Scientist: The target is the Tat (twin-arginine translocation) pathway signal sequence protein from Phyllobacteriaceae: MADSDHSMSFACVTRRMALGGGVVAATGWALGGNARARSLAITEGSPISAPDPALALWREWQAAHELAERLHLRQQELEVELAERVDCLCTVINVPDGGDMIICSKAALDRTIGDRTDMAAIRARAEADLAERQARWDAADREIGYSVGLKAEREAEQREESLLKALSVMPATSLAGVAGKLDAVMRRDEAWEDYSKHPWPQILSAREDLVRIGREMAPEQIFPGGSDCPAKLATDAARSG

The starting minibinder is: SDELRRAIREKAREEAKQYMRQGGPHIIEFDVRFRGRIYRATVLLFVLADEDPDDEDKPPLVIILDIRE

In silico complex, binder last:
Amino acid sequence: MADSDHSMSFACVTRRMALGGGVVAATGWALGGNARARSLAITEGSPISAPDPALALWREWQAAHELAERLHLRQQELEVELAERVDCLCTVINVPDGGDMIICSKAALDRTIGDRTDMAAIRARAEADLAERQARWDAADREIGYSVGLKAEREAEQREESLLKALSVMPATSLAGVAGKLDAVMRRDEAWEDYSKHPWPQILSAREDLVRIGREMAPEQIFPGGSDCPAKLATDAARSG
Amino acid sequence: SDELRRAIREKAREEAKQYMRQGGPHIIEFDVRFRGRIYRATVLLFVLADEDPDDEDKPPLVIILDIRE
Repeated sequence: MADSDHSMSFACVTRRMALGGGVVAATGWALGGNARARSLAITEGSPISAPDPALALWREWQAAHELAERLHLRQQELEVELAERVDCLCTVINVPDGGDMIICSKAALDRTIGDRTDMAAIRARAEADLAERQARWDAADREIGYSVGLKAEREAEQREESLLKALSVMPATSLAGVAGKLDAVMRRDEAWEDYSKHPWPQILSAREDLVRIGREMAPEQIFPGGSDCPAKLATDAARSG
Repeated sequence: SDELRRAIREKAREEAKQYMRQGGPHIIEFDVRFRGRIYRATVLLFVLADEDPDDEDKPPLVIILDIRE
């Protein structure tokens, strides 16, 4: 029933744009101009615009997205490493009327043999084996930092999702801010969606037009998802190299 | 691809919820839609036994055994 799976794709954005950019510097100099607010208020409607809060949120989202992606890749590495260091957390018991059975928890052991007194030795050995295997798992986990990484990954995902939700309700005040909203949605879903299928060609075409028109109106503004976006240029260079 | 493997791992984690009380190794197969194509994945799950079905702090370890278009 959940349709959320098909909305998880992403477009080009750079860590440098999110971290080094733009809106903070513009905000900084707008703040420095407080006593000179007359220059902001005097000029026609174009310069009246304060920094676009949707674009600022997009930059925060971009940084959070890049961190989450880096932590996803690291966590996959840790998962493989942990799997190489430990076996599954299971033991094998032999039940006279049931043969060999794989038992992976104390609760499963209790469900299988209960408090049968004729199996007390089997129970004790299985419990000790499970405890020893758990200790080995815990030690490997501490050594490589698997659980620590899992928590960091989850926290980064939660921040990314929170910023995406905030971006959905923050009115954009510039075409770059609108482009940021589209970029975040498309880059979130990039891995999952087939952009050659409806409705994506139509949406991509509209975004390209928006960025092109926006650049004509504000040539020095970097537009999220644009062809001169540093992350897109780096991706294109890697593919041609 | 890394993205396809991530998609497979995410699907595997959802499928693993049915084994949470039991725990242990499971070999499962499922389909994943990825960029308009359907892939069939075979994975080995190491499910950490947990009586709390909503506990997301214990995802399974997922070992991808095979991916077919």

Colleague: All structures and binding effects here are computed predictions, not experimental measurements.

Scientist: What does Ala7Phe do? Ala7, in the binder's helix, rests against target Trp192.

Colleague: Predicted affinity decreases sharply, and the mutant has no reliable bound position. Alanine's methyl group probably fits a tight space beside the tryptophan that cannot take a phenyl ring. The starting sequence remains the working design.

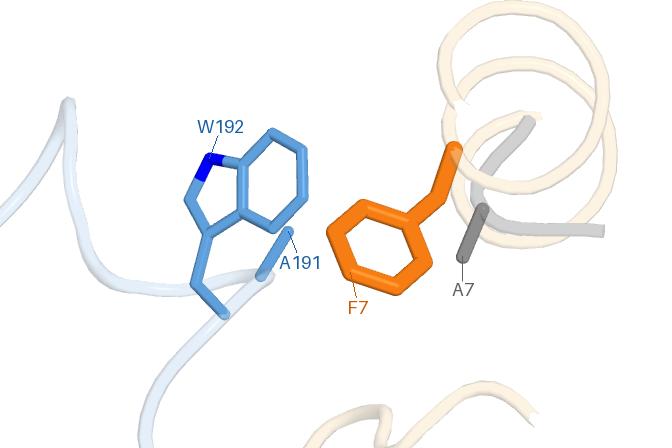
Ala7Phe beside target Ala191 and Trp192, with the old side chain gray, the new one orange and target residues blue. In every panel, a dashed line is a polar contact in that particular model; the text counts only contacts that most of the models share.

Scientist: And Asp50Ser? Asp50 sits in a binder loop without a lasting target contact.

Colleague: This is predicted to be advantageous, and it joins the working design. Serine has no steady partner either, but the binder shifts. Its Arg9 and Arg13 gain salt bridges to target Glu153, and Arg9 settles against target Glu79, while binder Leu48 leaves target Leu89. The benefit seems indirect, perhaps through an altered loop shape or one less negative charge facing an acidic surface.

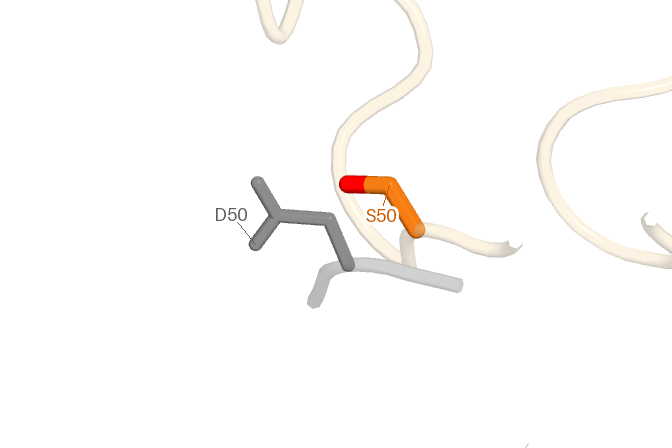
Asp50Ser, with no target residue near enough to draw.

Scientist: What about Gln22Glu/Leu61Ile? Gln22 in the helix only grazes target Cys104, while Leu61 on the third strand nestles among target Glu79, Leu82, Ala83, Trp137 and Tyr146.

Colleague: Predicted affinity decreases, so neither change stays. The binder moves and its Ile63 picks up target Val80, but Ile61 reaches only Glu79 and Leu82. Isoleucine branches closer to the backbone and may fill this largely hydrophobic pocket less well, though the new charge at position 22 could also contribute.

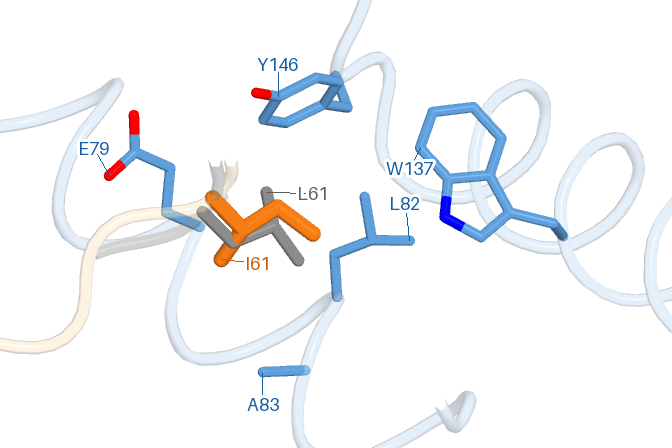
Leu61Ile among target Glu79, Leu82, Ala83, Trp137 and Tyr146.

Scientist: Glu51, in a binder loop, touches target Ala107 and forms a salt bridge with target Arg111. How does Glu51Lys fare?

Colleague: It is predicted to be severely damaging, and Glu51 stays. No dependable bound arrangement emerges. The likely cause is charge reversal, which turns an attraction to Arg111 into repulsion.

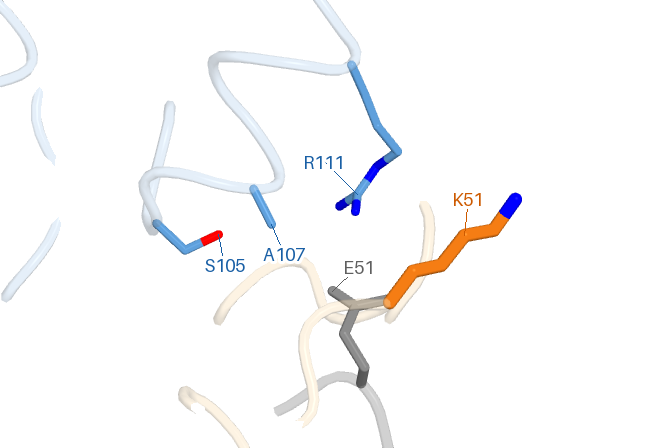
Glu51Lys near target Ser105, Ala107 and Arg111.

Scientist: Take Arg6Leu/Gln22Tyr, both in the helix. Arg6 makes a salt bridge to target Glu69 and lies against target His72, hydrogen bonding to it. Gln22 brushes target Cys104.

Colleague: There is a large decrease in predicted affinity, so both are left out. The mutant cannot be placed on the target with confidence. Leucine cannot supply arginine's polar interactions, and tyrosine may crowd the area around Cys104, but the two effects cannot be separated.

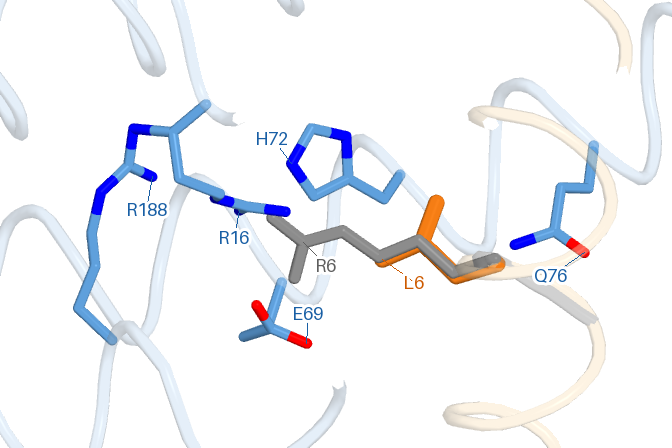
Arg6Leu overlaid on the earlier design's pose, with target Arg16, Glu69, His72, Gln76 and Arg188.

Scientist: What happens with Ile63Met? Ile63, on the third strand, sits against target Ala83.

Colleague: That is predicted to be very damaging, with no well-defined complex, so isoleucine remains. Its compact, branched shape suits a strand and probably fits neatly over the small alanine. Methionine is also hydrophobic, but longer and more flexible.

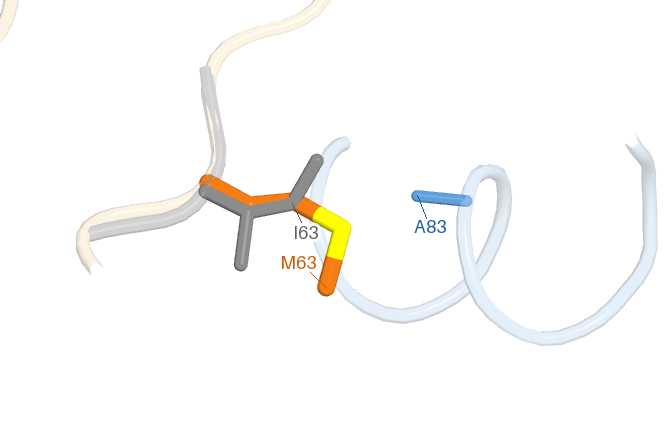
Ile63Met overlaid on the earlier design's pose, beside target Ala83.

Scientist: Asp2, at the start of the binder's helix, leans on target Leu73. What comes of Asp2Leu?

Colleague: Predicted affinity decreases steeply, and the binder's placement becomes uncertain. The contact does not explain this, since two leucines should pair comfortably. Aspartate may help stabilize the beginning of the helix, where negative charge is often favorable. The working design keeps it.

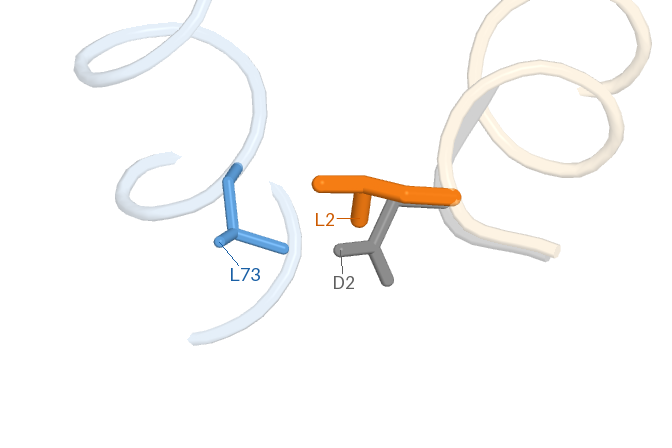
Asp2Leu overlaid on the earlier design's pose, beside target Leu73.

Scientist: How about Leu65Glu? Leu65 lies on the third strand and has no consistent target partner.

Colleague: Predicted affinity increases, and the working design now carries Glu65 along with Ser50. The binder repositions, although the glutamate finds no consistent partner either. The contacts leave this gain unexplained.

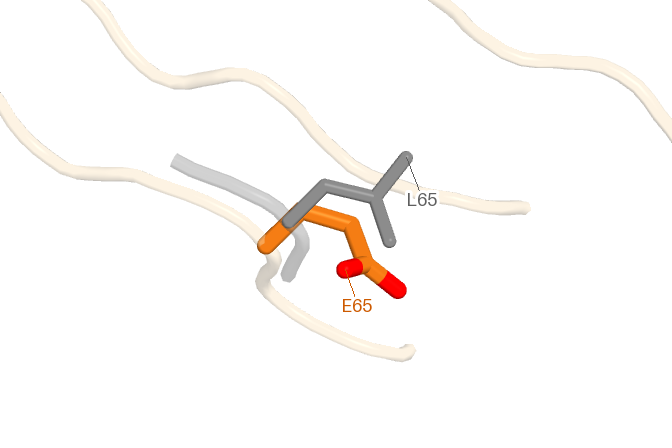
Leu65Glu, with no target residue within drawing distance.

Scientist: And Arg5His? In the working design, this helix residue makes a backbone hydrogen bond to target Gln76.

Colleague: The change is predicted to be strongly damaging, so Arg5 stays. Histidine only skims Gln76, and the binder shifts. Its Leu48 regains target Leu89, but its Glu51 loses both target Ala107 and the bridge to Arg111, and its Val62 loses a backbone hydrogen bond to target Glu79. Those distant losses may account for the cost, which suggests that Arg5 helps set the binder's orientation.

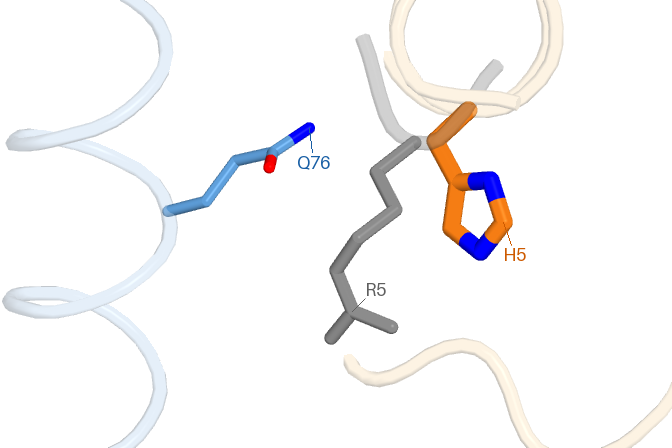
Arg5His next to target Gln76.

Scientist: Phe34, on the first strand, lies against target Ala191. What does Phe34Val do?

Colleague: It is predicted to be tolerated, with no clear gain, so the working design is unchanged. Valine hardly reaches Ala191, and binder Glu3 comes near the similarly charged target Glu190. The aromatic ring's contact apparently contributes little.

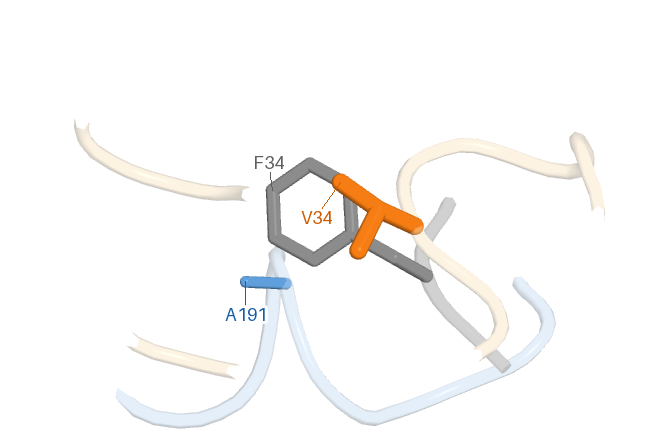
Phe34Val next to target Ala191.

Scientist: What about Gly24Met/Arg33Lys? Gly24, in a loop, lightly touches target Cys88, Cys90 and Cys104. Arg33, on the first strand, rests on target Asp194 and forms a salt bridge with it.

Colleague: Predicted affinity decreases greatly, no convincing bound position remains, and neither change is kept. Methionine may crowd the cysteines or strain a loop that needs glycine's flexibility, while lysine keeps the charge but alters reach and hydrogen bonding. Either or both could be responsible.

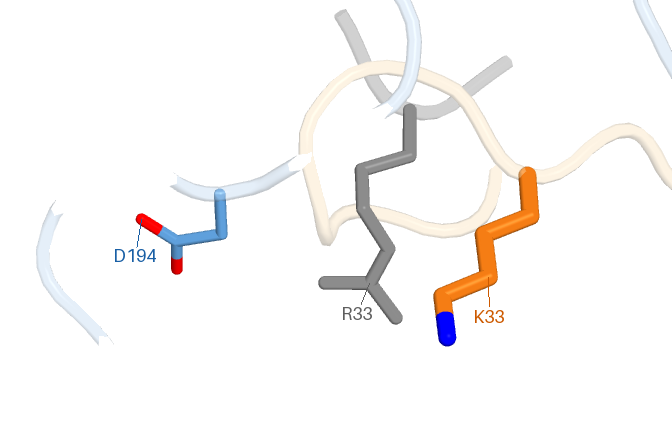
Arg33Lys beside target Asp194.

Scientist: Consider Pro25Lys/Phe34Val, both on the first strand. Pro25 contacts target Cys88, and Phe34 contacts target Ala191.

Colleague: The pair is predicted to be advantageous, and both enter the working design. Lys25 keeps the Cys88 contact and adds a salt bridge to target Asp87, while Val34 just brushes Ala191. As the binder shifts, its Phe46 also meets Asp87, its Glu3 approaches the negative charge of target Glu190, and its Arg35 stops packing against that glutamate. Since Phe34Val alone makes little difference, the lysine and its new charge pair probably provide the gain.

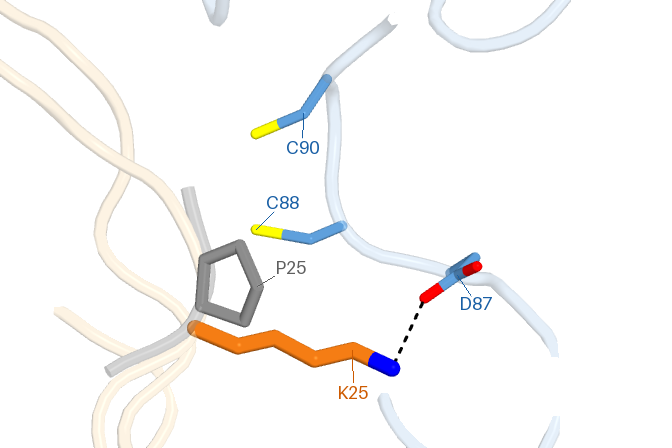
Pro25Lys with target Asp87, Cys88 and Cys90.

Scientist: What does Arg33Asn do, given that Arg33 both packs against target Asp194 and pairs with its charge?

Colleague: Predicted affinity stays about level, and the working design retains arginine. Asparagine still lies against Asp194 and offers a hydrogen bond, which seems an adequate substitute for the salt bridge. Elsewhere, binder Arg6 gains packing with target Glu69 and loses its hydrogen bond to target His72.

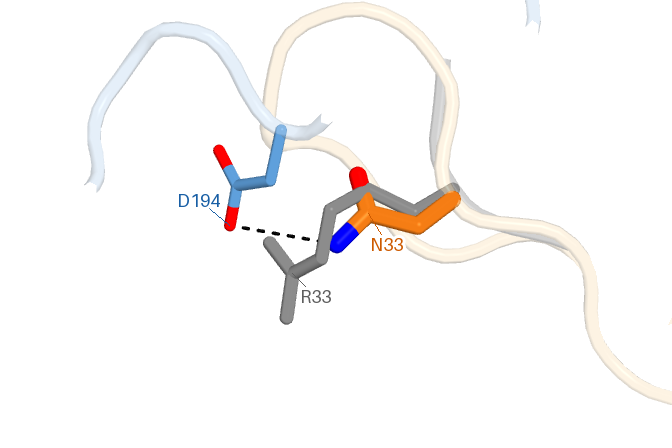
Arg33Asn beside target Asp194, with the earlier binder overlaid on the new pose.

Scientist: Arg35, in a binder loop, forms a salt bridge with target Glu190. How does Arg35Asn compare?

Colleague: It is predicted to be tolerated, without a benefit that would carry it forward. Asparagine makes only glancing contact with target Glu190 and Ala191. The lost bridge may be worth little, as is common when water can compete for the charges.

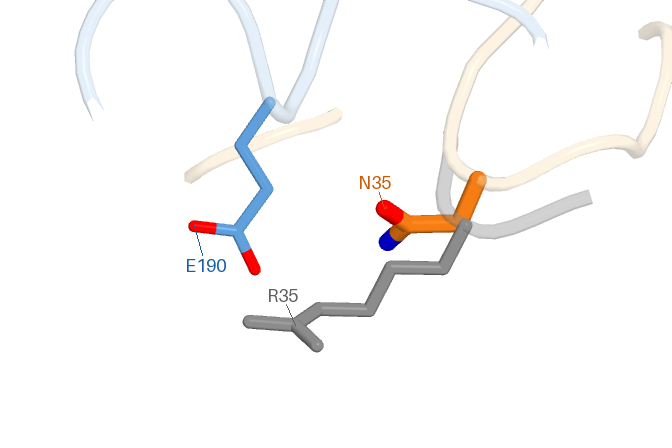
Arg35Asn near target Glu190.

Scientist: And Arg6His? Arg6 still bridges from the helix to target Glu69, with packing and a hydrogen bond at target His72.

Colleague: There is little change in predicted affinity, and Arg6 stays. Histidine keeps the packing against His72 but neither polar interaction, so those appear dispensable in this design. Their loss alone may therefore not explain Arg6Leu/Gln22Tyr.

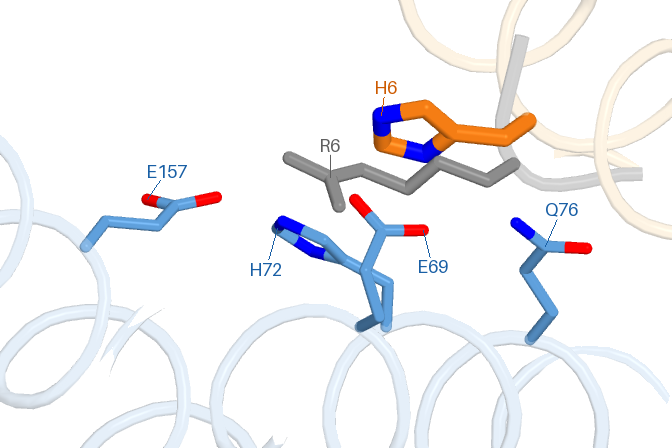
Arg6His with target Glu69, His72, Gln76 and Glu157.

Scientist: What does Ile63Met do in the present working design, where Ile63 on the third strand still meets target Ala83?

Colleague: Once more it is predicted to be highly damaging, with no trustworthy placement, and isoleucine stays. The same result in two backgrounds suggests that shape matters here, beyond simply being hydrophobic.

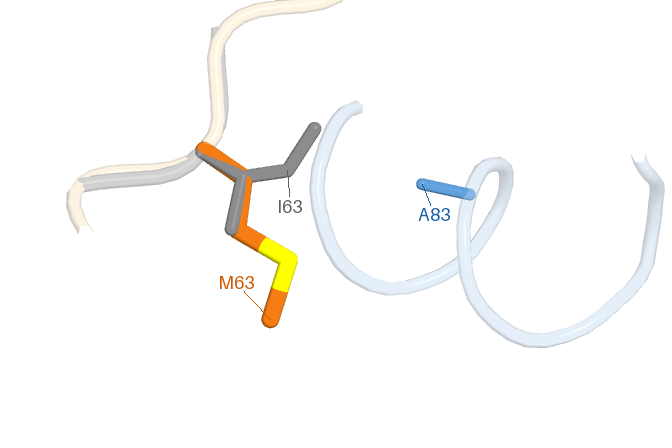
Ile63Met and target Ala83, with the mutant overlaid on the earlier design's pose.

Scientist: Which design comes out best overall?

Colleague: The one carrying Pro25Lys/Phe34Val/Asp50Ser/Leu65Glu. Its predicted binding is far better than the starting design's, and its interface is modelled with confidence. Its sequence is: SDELRRAIREKAREEAKQYMRQGGKHIIEFDVRVRGRIYRATVLLFVLASEDPDDEDKPPLVIIEDIRE

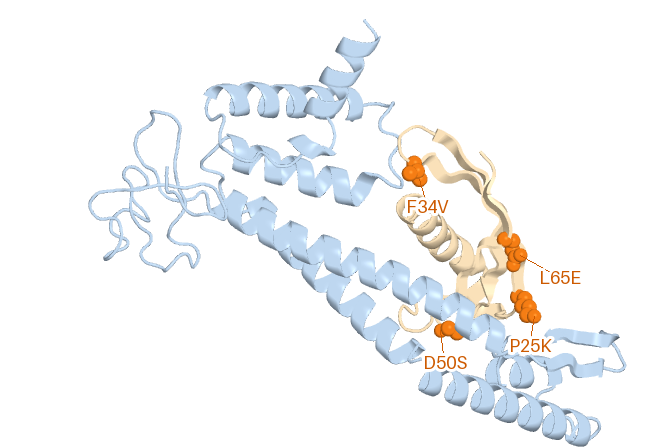
The whole final complex, with the target pale blue, the binder pale orange and side chains that differ from the start as orange spheres.

Scientist: So what does this target want from a binder?

Colleague: The predictions favor closely fitted hydrophobic side chains supported by complementary charges. On the binder's third strand, that means Leu61 in the pocket lined by target Leu82, Ala83, Trp137 and Tyr146, and the branched Ile63 over Ala83. Binder Phe46, Leu48 and Pro59 extend the packing.

Positive side chains suit the target's acidic patches: binder Arg9 and Arg13 face Glu79 and Glu153, and binder Lys25 faces Asp87. Negative ones suit its arginines, with binder Glu51 at Arg111 and binder Asp57 at Arg154. The predictions also favor keeping Asp2 and Arg5 in the binder's helix, and using Ser50 and Glu65 despite their lack of steady contacts. Binder positions 6, 33, 34 and 35 each accept at least one smaller side chain.

They argue against a bulky ring at binder position 7, a positive charge at 51 and methionine at 63. Leu61Ile, Gly24Met, Arg6Leu, Arg33Lys and the replacements of Gln22 also warrant caution, though their predicted costs appear only in pairs of changes.